Researcher: The target is a carrier domain-containing protein from Actinomycetes, possibly a single domain of it.

Target sequence: MDTRFTSRSPEISPREVSVVAQAWDDRFEKVLREAVPALPADTPLLPDLQLIAAGLDSVGIVKLMMRLEQEYRTEFAFELLNFQIFSTPATLWDAVSGALARTGTAGTDA

Starting minibinder: SVSAAELAAIKKDAKALILLVNTPPEYGIKDPEIRRALYERLDEIVEILKRVIGEGGELSEEAERIYNAVMAAINQ

Structure prediction before any mutation:
Amino acid sequence: MDTRFTSRSPEISPREVSVVAQAWDDRFEKVLREAVPALPADTPLLPDLQLIAAGLDSVGIVKLMMRLEQEYRTEFAFELLNFQIFSTPATLWDAVSGALARTGTAGTDA
Amino acid sequence: SVSAAELAAIKKDAKALILLVNTPPEYGIKDPEIRRALYERLDEIVEILKRVIGEGGELSEEAERIYNAVMAAINQ
């Protein structure tokens, strides 16, 4: 059943994925899939999925930022606005978590 | 003069423009005419922000924060 056969994986290891991948909810996935319409609905949104390779472009990145700000009632800091935070679901969620931490410490309740 | 709602819209526009210009052309906008237009819009925003800052009203601190962020992004 569990046969994680180790043909020795290269360094894109599940360990790195696990470190960043745990915290998001159905809202995050919904918004992210809207920004990558070419992604099949039955493809799992893995933490290390390369979003640009999956079809995310610069217009999608802008829409994604705006939708996440609206959905989570937060603002990305200007210093965090670069294409690299949109590389994978994990990097993006880390950026969302960072924005929530800045917003949450200023006002914990909506 | 600029209202609080207009400044908030300017902030949103600035954030979108910064993302577009900071996305490398290979992953985003490749057309140099379009890229020039993005920078021209950022320059327009900078001029509006300078005016709000110079007026010294209650919006000037927010405008200065946006201005500093835009200037940092343009210089990347």

Modeller: Every structure and binding outcome here comes from computation, not from measurement.

Researcher: What is the expected outcome of K11R+T23N+I29K relative to the starting design?

Modeller: Binding is likely much impaired, and the variant has no reliable placement on the target. Originally, binder Lys11 in helix 1 forms a salt bridge with target Glu75 and rests on target Phe78. In the following binder loop, Thr23 meets target Ser58 and Phe83, while Ile29 grazes Ser58. No single change can be blamed, and the start remains the working design.

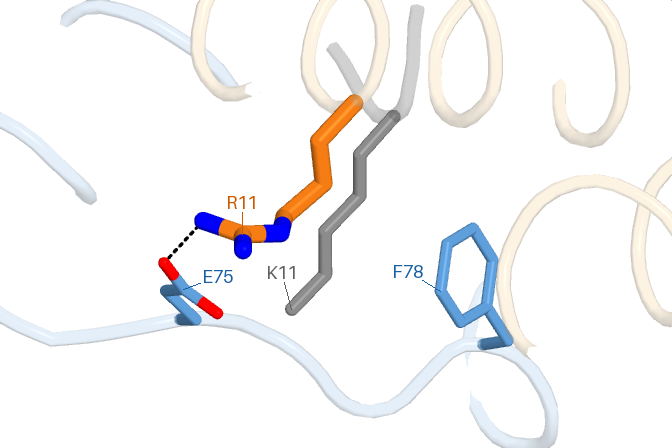
K11R is shown with target Glu75 and Phe78, with the old side chain in gray, the new one in orange and target residues in blue. In every panel, a dashed line is a polar contact in that particular model; only those that persist from model to model count as bonds in the text.

Researcher: Does L20F compromise binding relative to the working design?

Modeller: No, it is predicted to match it. Binder Leu20, in helix 1, lies against target Ser58 and Val62. Phenylalanine keeps those contacts and also reaches target Val59. The site seems to accept a ring without rewarding it, so leucine stays.

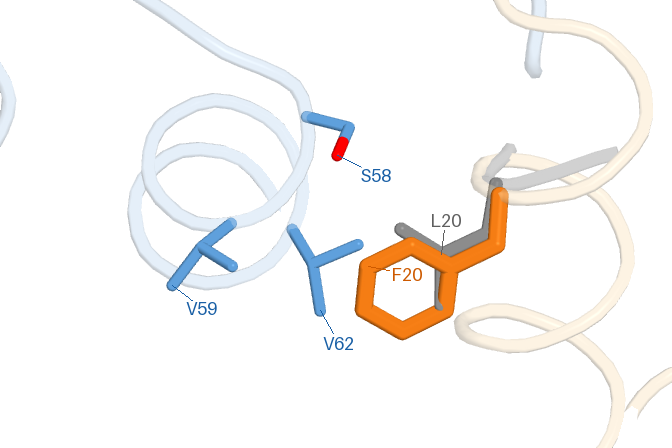
L20F is shown with target Ser58, Val59 and Val62.

Researcher: Does the A73V version bind better than the working design?

Modeller: Yes, predicted binding improves, and the change is carried forward. Binder position 73 is in helix 3, and neither alanine nor valine makes lasting contact with the target, so the contacts do not explain the gain.

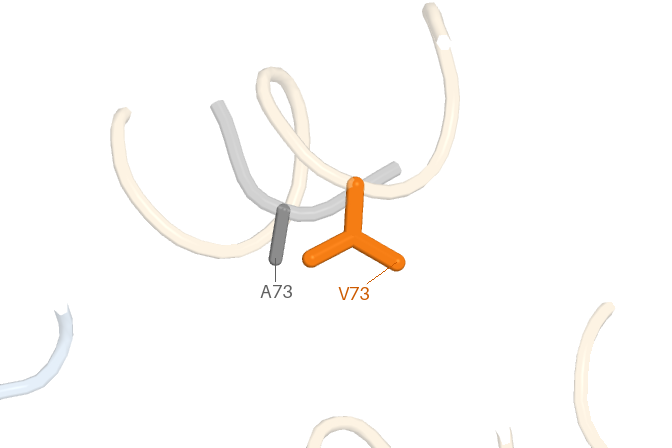
A73V is shown, with no target residue near enough to draw.

Researcher: Would K15S be worth keeping?

Modeller: No, predicted binding falls sharply. From helix 1, binder Lys15 lies along target Met65, Phe78 and Leu81, forms a salt bridge with target Glu69, and hydrogen-bonds to the backbone of target Phe76. Serine retains only Met65. Lysine offers a long nonpolar stem with a charged tip, and this site probably needs both the reach and the charge.

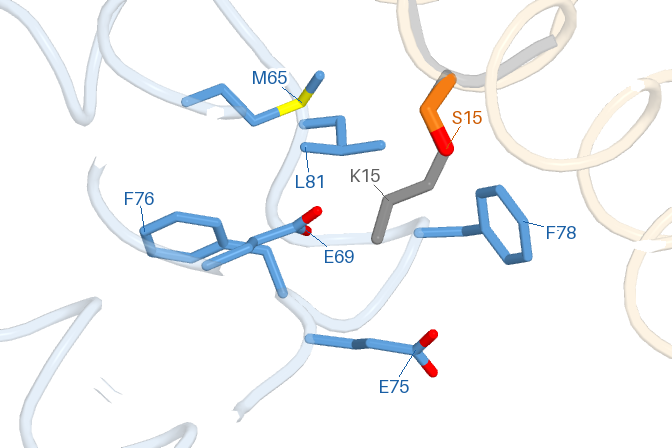
K15S is shown with target Met65, Glu69, Glu75, Phe76, Phe78 and Leu81.

Researcher: What is expected of K11R+A14Y+K15R?

Modeller: Binding is likely far weaker, with no dependable bound structure, so the changes are dropped. All lie in binder helix 1. Arginines preserve the charges that pair with target Glu75 and Glu69, but have broader tips, and tyrosine replaces an alanine that only brushes target Phe78. Crowding is plausible, though the effects cannot be separated.

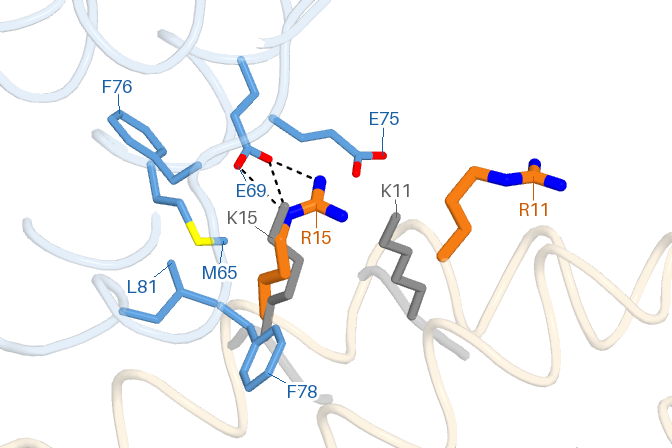
K15R and K11R are shown with target Met65, Glu69, Glu75, Phe76, Phe78 and Leu81.

Researcher: Does Y27V compromise binding?

Modeller: No, the prediction is about level. Binder Tyr27, in the loop, sits against target Ile52 and Phe83, whereas valine touches only Ile52. The ring's contact with Phe83 appears dispensable, but with nothing gained, tyrosine stays.

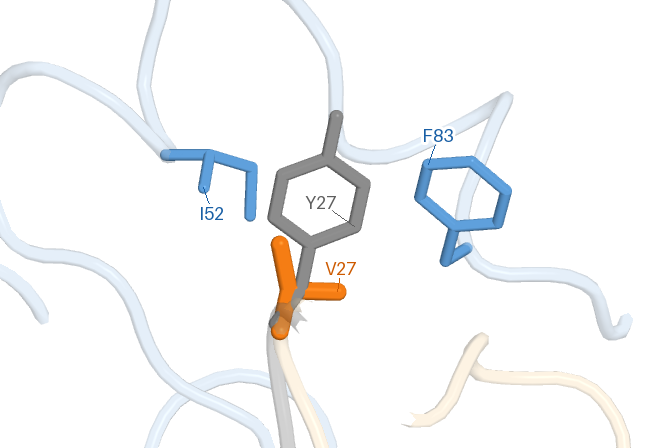
Y27V is shown with target Ile52 and Phe83.

Researcher: Does Y27L improve on the working design?

Modeller: No, predicted binding declines, and tyrosine stays again. Leucine keeps the contacts with target Ile52 and Phe83, and its backbone adds a hydrogen bond to the backbone of target Ser58. The contacts do not explain why it fares worse when valine holds level.

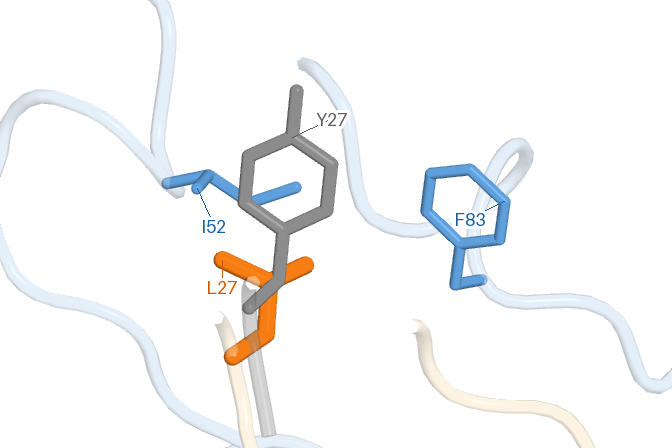
Y27L is shown with target Ile52 and Phe83.

Researcher: If L19I were adopted, would it be worth keeping?

Modeller: Yes, modelled binding improves, and it joins A73V in the working design. Binder Leu19, in helix 1, touches target Ile61, Val62, Met65, Leu81, Asn82 and Phe86. Isoleucine confines itself to Ile61, Val62 and Met65, while binder Tyr27 gains a backbone hydrogen bond with target Ser58. Branching nearer the backbone may suit this nonpolar patch and let the loop settle. That hydrogen bond also appears with Y27L, so it is no guarantee of a gain.

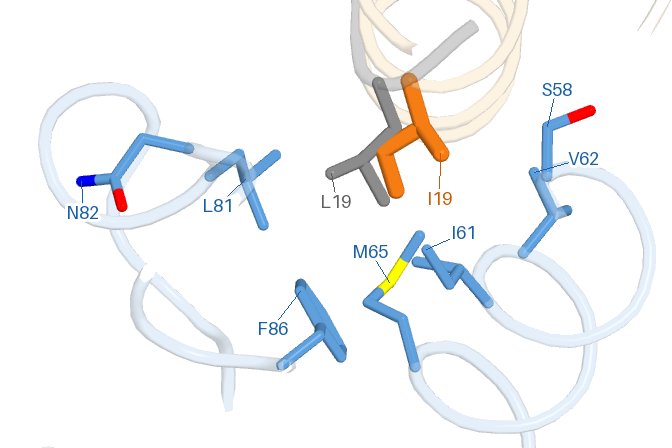
L19I is shown with target Ser58, Ile61, Val62, Met65, Leu81, Asn82 and Phe86.

Researcher: What is the expected outcome of I18M?

Modeller: Binding is likely impaired, so isoleucine is retained. Binder Ile18, in helix 1, presses on target Phe78, and so does methionine. With the partner unchanged, I can only infer that a flexible, unbranched chain fits that ring less snugly.

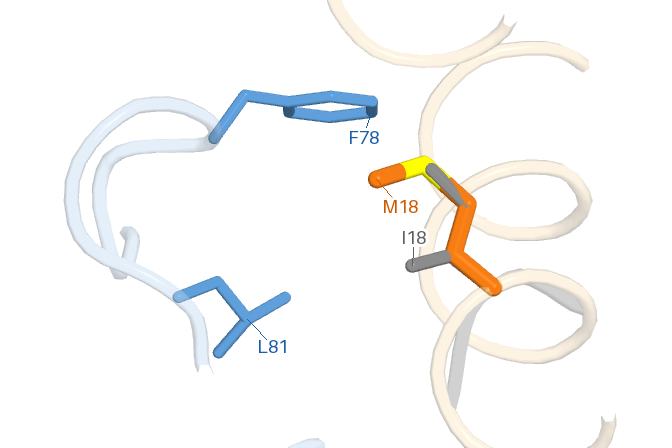
I18M is shown with target Phe78 and Leu81.

Researcher: Does I18L+L20W+I66M compromise binding?

Modeller: Yes, severely in the prediction, and none is kept. Binder Leu18 and Met66, the latter in helix 3, still meet target Phe78, as the isoleucines do. Binder Trp20 keeps target Ser58 and Val62 and hydrogen-bonds to the Ser58 backbone, but loses target Val59, which Leu20 touches in the working design. Binder Tyr27 loses its backbone bond to Ser58. Either tryptophan's bulk or altered packing around Phe78 could be responsible.

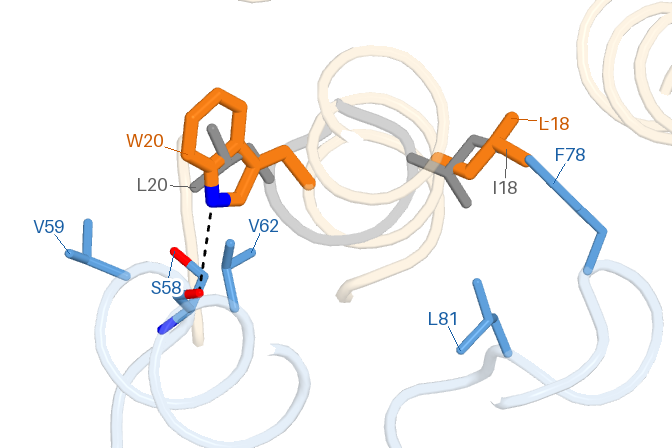
L20W and I18L are shown with target Ser58, Val59, Val62, Phe78 and Leu81.

Researcher: Is binding improved in the K15F+T23Y+A69I version?

Modeller: No, it is predicted to be far worse, with no trustworthy bound arrangement, so the working design stands. Phenylalanine cannot supply binder Lys15's salt bridge or hydrogen bond. The other changes add bulk at binder Thr23, beside target Ser58 and Phe83, and at binder Ala69, which faces target Phe78 from helix 3. Given K15S, losing the lysine is a likely contributor.

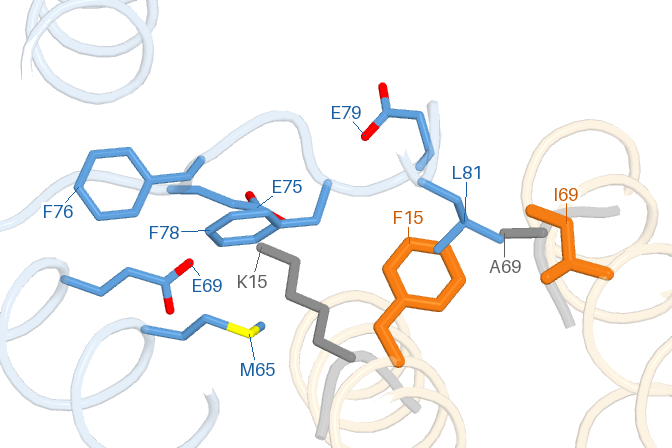
K15F and A69I are shown with target Met65, Glu69, Glu75, Phe76, Phe78, Glu79 and Leu81.

Researcher: Would K11H+K15N+L20V be worth adopting?

Modeller: No, expected binding drops steeply, and how the variant would sit is uncertain. Histidine and asparagine are shorter than lysine and largely or wholly uncharged, which probably forfeits the salt bridges to target Glu75 and Glu69. Valine also shortens the binder side chain facing target Ser58, Val59 and Val62. Their separate costs are unknown.

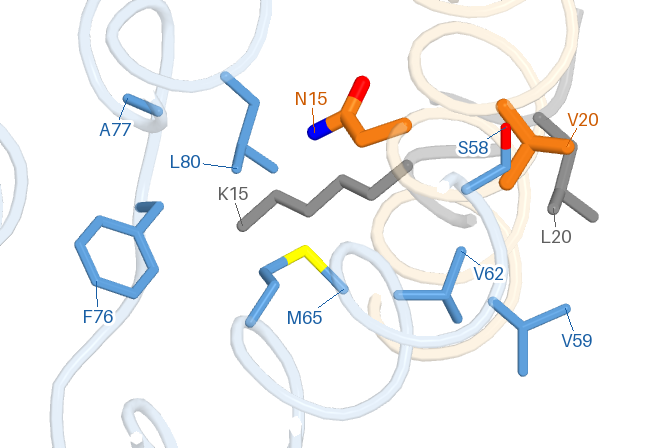
K15N and L20V are shown with target Ser58, Val59, Val62, Met65, Phe76, Ala77 and Leu80.

Researcher: What is expected of A69G?

Modeller: Binding is likely comparable, and alanine stays. Binder Ala69 rests its methyl group on target Phe78. Glycine hardly reaches the ring, but neighbouring binder Val70 comes into contact with it, perhaps making up the difference.

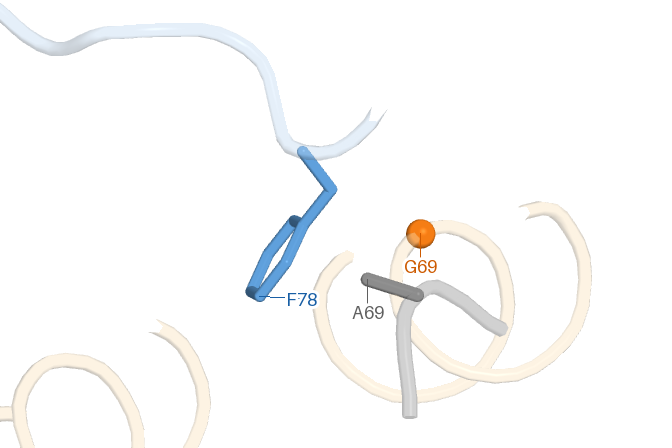
A69G is shown with target Phe78, with the old binder laid onto the new pose.

Researcher: Does P25G+Y27L+I29V compromise binding?

Modeller: Yes, the predicted loss is large, and these loop changes are discarded. Binder position 25 has no persistent target contact either way, and position 29 still only skims target Ser58. Binder Leu27 keeps target Ile52 and the backbone bond to Ser58, but loses target Phe83. Y27L is already unfavourable alone on an earlier design, and exchanging rigid proline for glycine may also loosen the loop.

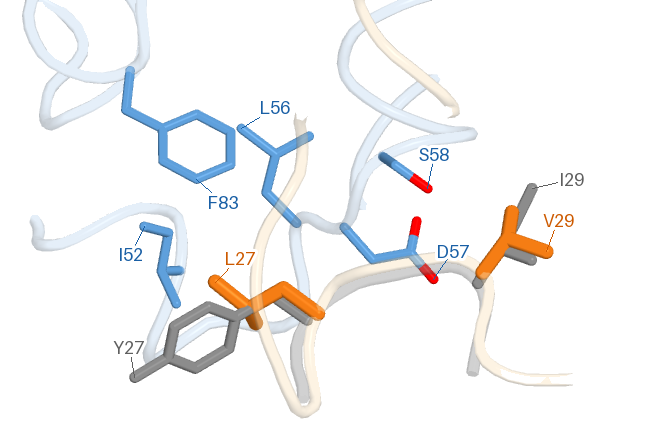
Y27L and I29V are shown with target Ile52, Leu56, Asp57, Ser58 and Phe83.

Researcher: Does the K12F+A16V+T23Y version bind better?

Modeller: No, computed binding declines greatly, so it is set aside. In binder helix 1, Phe12 extends lysine's contact with target Met66 to Val62 and Met65, and Val16 meets target Val62 as alanine does. Binder Tyr23 keeps target Phe83 but trades Ser58 for Ile52. Meanwhile, binder Ile19 gains target Phe86, binder Ile19 and Leu20 both lose Val62, and binder Tyr27 loses its backbone bond to Ser58. The combined bulk may shift helix 1 out of its seat.

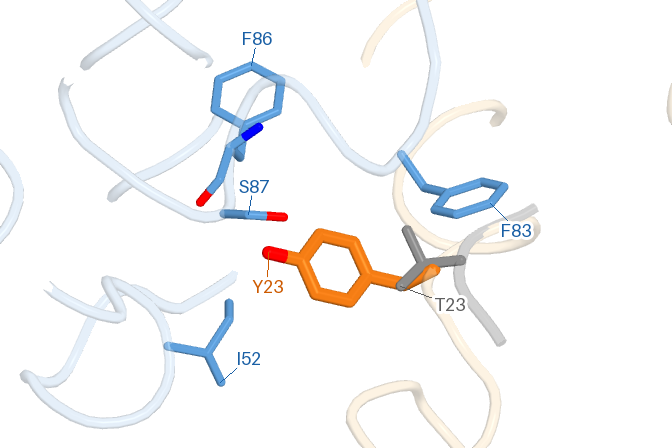
T23Y is shown with target Ile52, Phe83, Phe86 and Ser87, with the old binder laid onto the new pose.

Researcher: If N22I+R65I+V73A were adopted, would it be worth keeping?

Modeller: Yes, predicted binding improves, and this becomes the working design. Binder Asn22 and Arg65 have no regular target contact. Now binder Ile22, at the end of helix 1, lies against target Asn82, and binder Ile65, in helix 3, lightly touches target Phe78 and Glu79. Binder position 73 returns to alanine, still without lasting contact, and binder Lys15 loses target Leu81. Extra nonpolar surface at the rim may help, but no change can be credited individually.

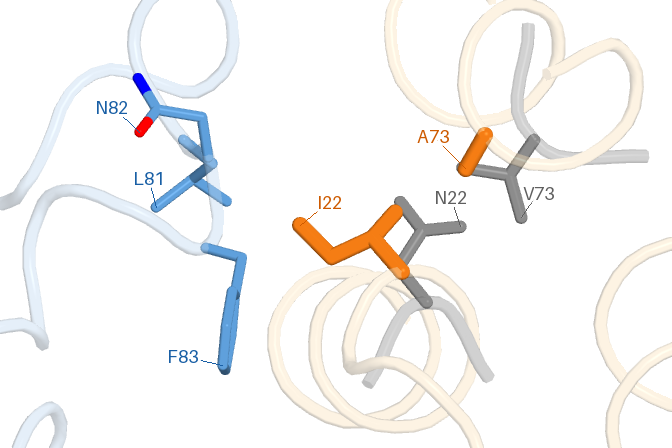
N22I and V73A are shown with target Leu81, Asn82 and Phe83.

Researcher: What is the expected outcome of I18V?

Modeller: Binding is likely much impaired, and Ile18 stays. Valine still touches target Phe78, and contacts even appear elsewhere: binder Lys15 with target Leu81, binder Ala69 with target Glu79, and binder Val70 with Phe78. These do not account for the loss. Since both shorter valine and unbranched methionine fare worse, isoleucine's exact shape probably matters.

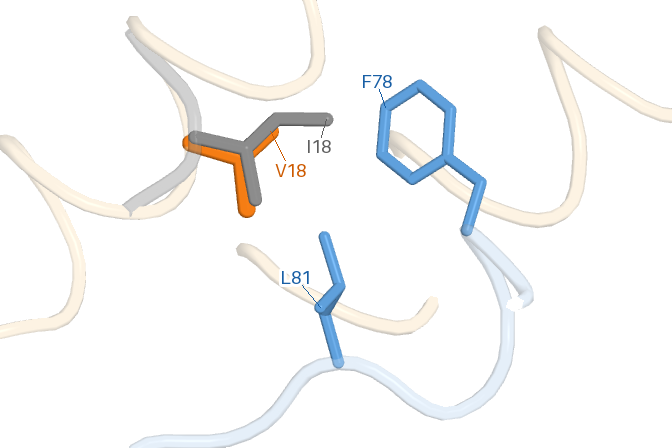
I18V is shown with target Phe78 and Leu81.

Researcher: Does A14L compromise binding?

Modeller: Yes, the prediction is far worse, so alanine is retained. Binder Ala14 now sits against target Phe78. Leucine touches the same ring, and binder Lys15 regains target Leu81. No lost contact explains the result, but a larger side chain may crowd a ring that is already closely surrounded.

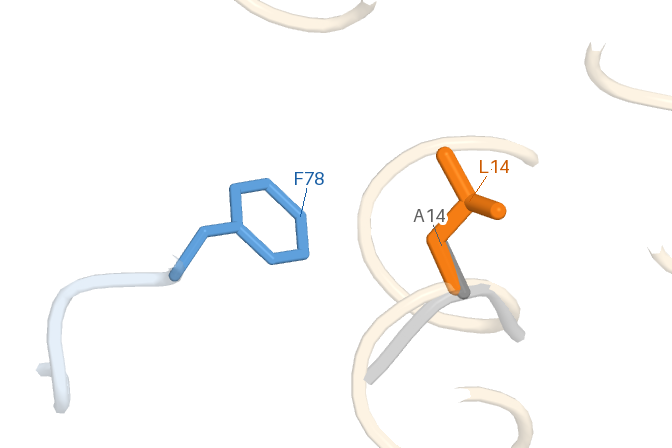
A14L is shown with target Phe78.

Researcher: Does the K11V+K15N+P24L version improve on the working design?

Modeller: No, expected binding is far poorer, with no credible placement on the target, and it is not adopted. Valine and asparagine remove the charges that pair with target Glu75 and Glu69, while leucine replaces binder Pro24, a rigid loop residue resting on target Phe83. The result fits the importance of Lys15 without isolating it.

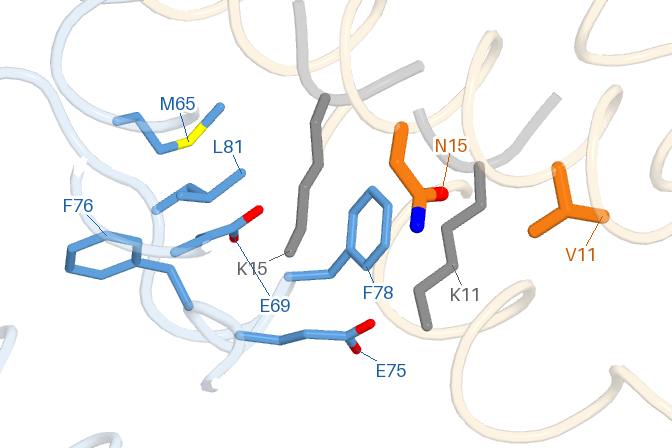
K15N and K11V are shown with target Met65, Glu69, Glu75, Phe76, Phe78 and Leu81, with the variant laid onto the earlier design's pose.

Researcher: Which design is best overall?

Modeller: The one carrying L19I+N22I+R65I, with A73V reversed along the way. It is predicted to bind far better than the start, and its interface is modelled with confidence.

Final sequence: SVSAAELAAIKKDAKALIILVITPPEYGIKDPEIRRALYERLDEIVEILKRVIGEGGELSEEAEIIYNAVMAAINQ

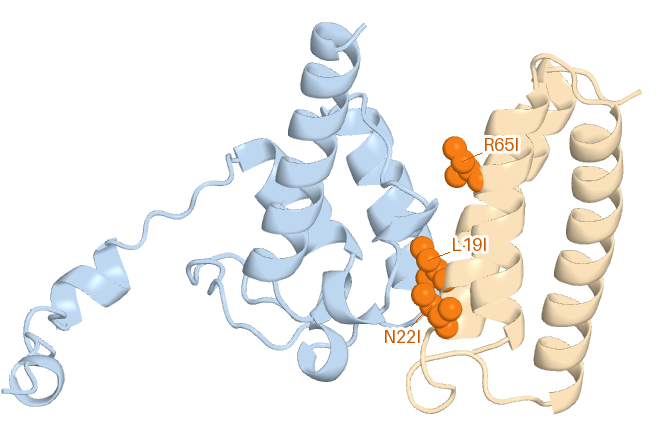
The whole final complex is shown with the target in pale blue, the binder in pale orange and side chains that differ from the start as orange spheres.

Researcher: What does this target want from a binder?

Modeller: The predictions favour a closely fitted helix with lysine at binder position 15, spanning target Met65 and Phe78 to reach target Glu69 and the Phe76 backbone. Every variant replacing it fares far worse. Binder Lys11, paired with target Glu75, also looks worth preserving, though it is never changed alone.

Around target Phe78, they favour isoleucine at binder position 18 and small alanine at 14, supported by binder Ile66 and Ala69, where glycine is tolerated. Target Ile61, Val62 and Met65 suit isoleucine at binder position 19, and leucine or phenylalanine serves at 20. In the binder loop, Thr23, Pro24 and Tyr27 cover target Ser58, Phe83 and Ile52, with valine acceptable at 27. Isoleucines at binder positions 22 and 65 are favoured only as part of a combined step.

The predictions argue against replacing Lys15, reshaping Ile18, enlarging Ala14, putting leucine at 27, or adding bulk at several interface positions at once. On this target, a side chain's shape appears to matter more than how many residues it touches.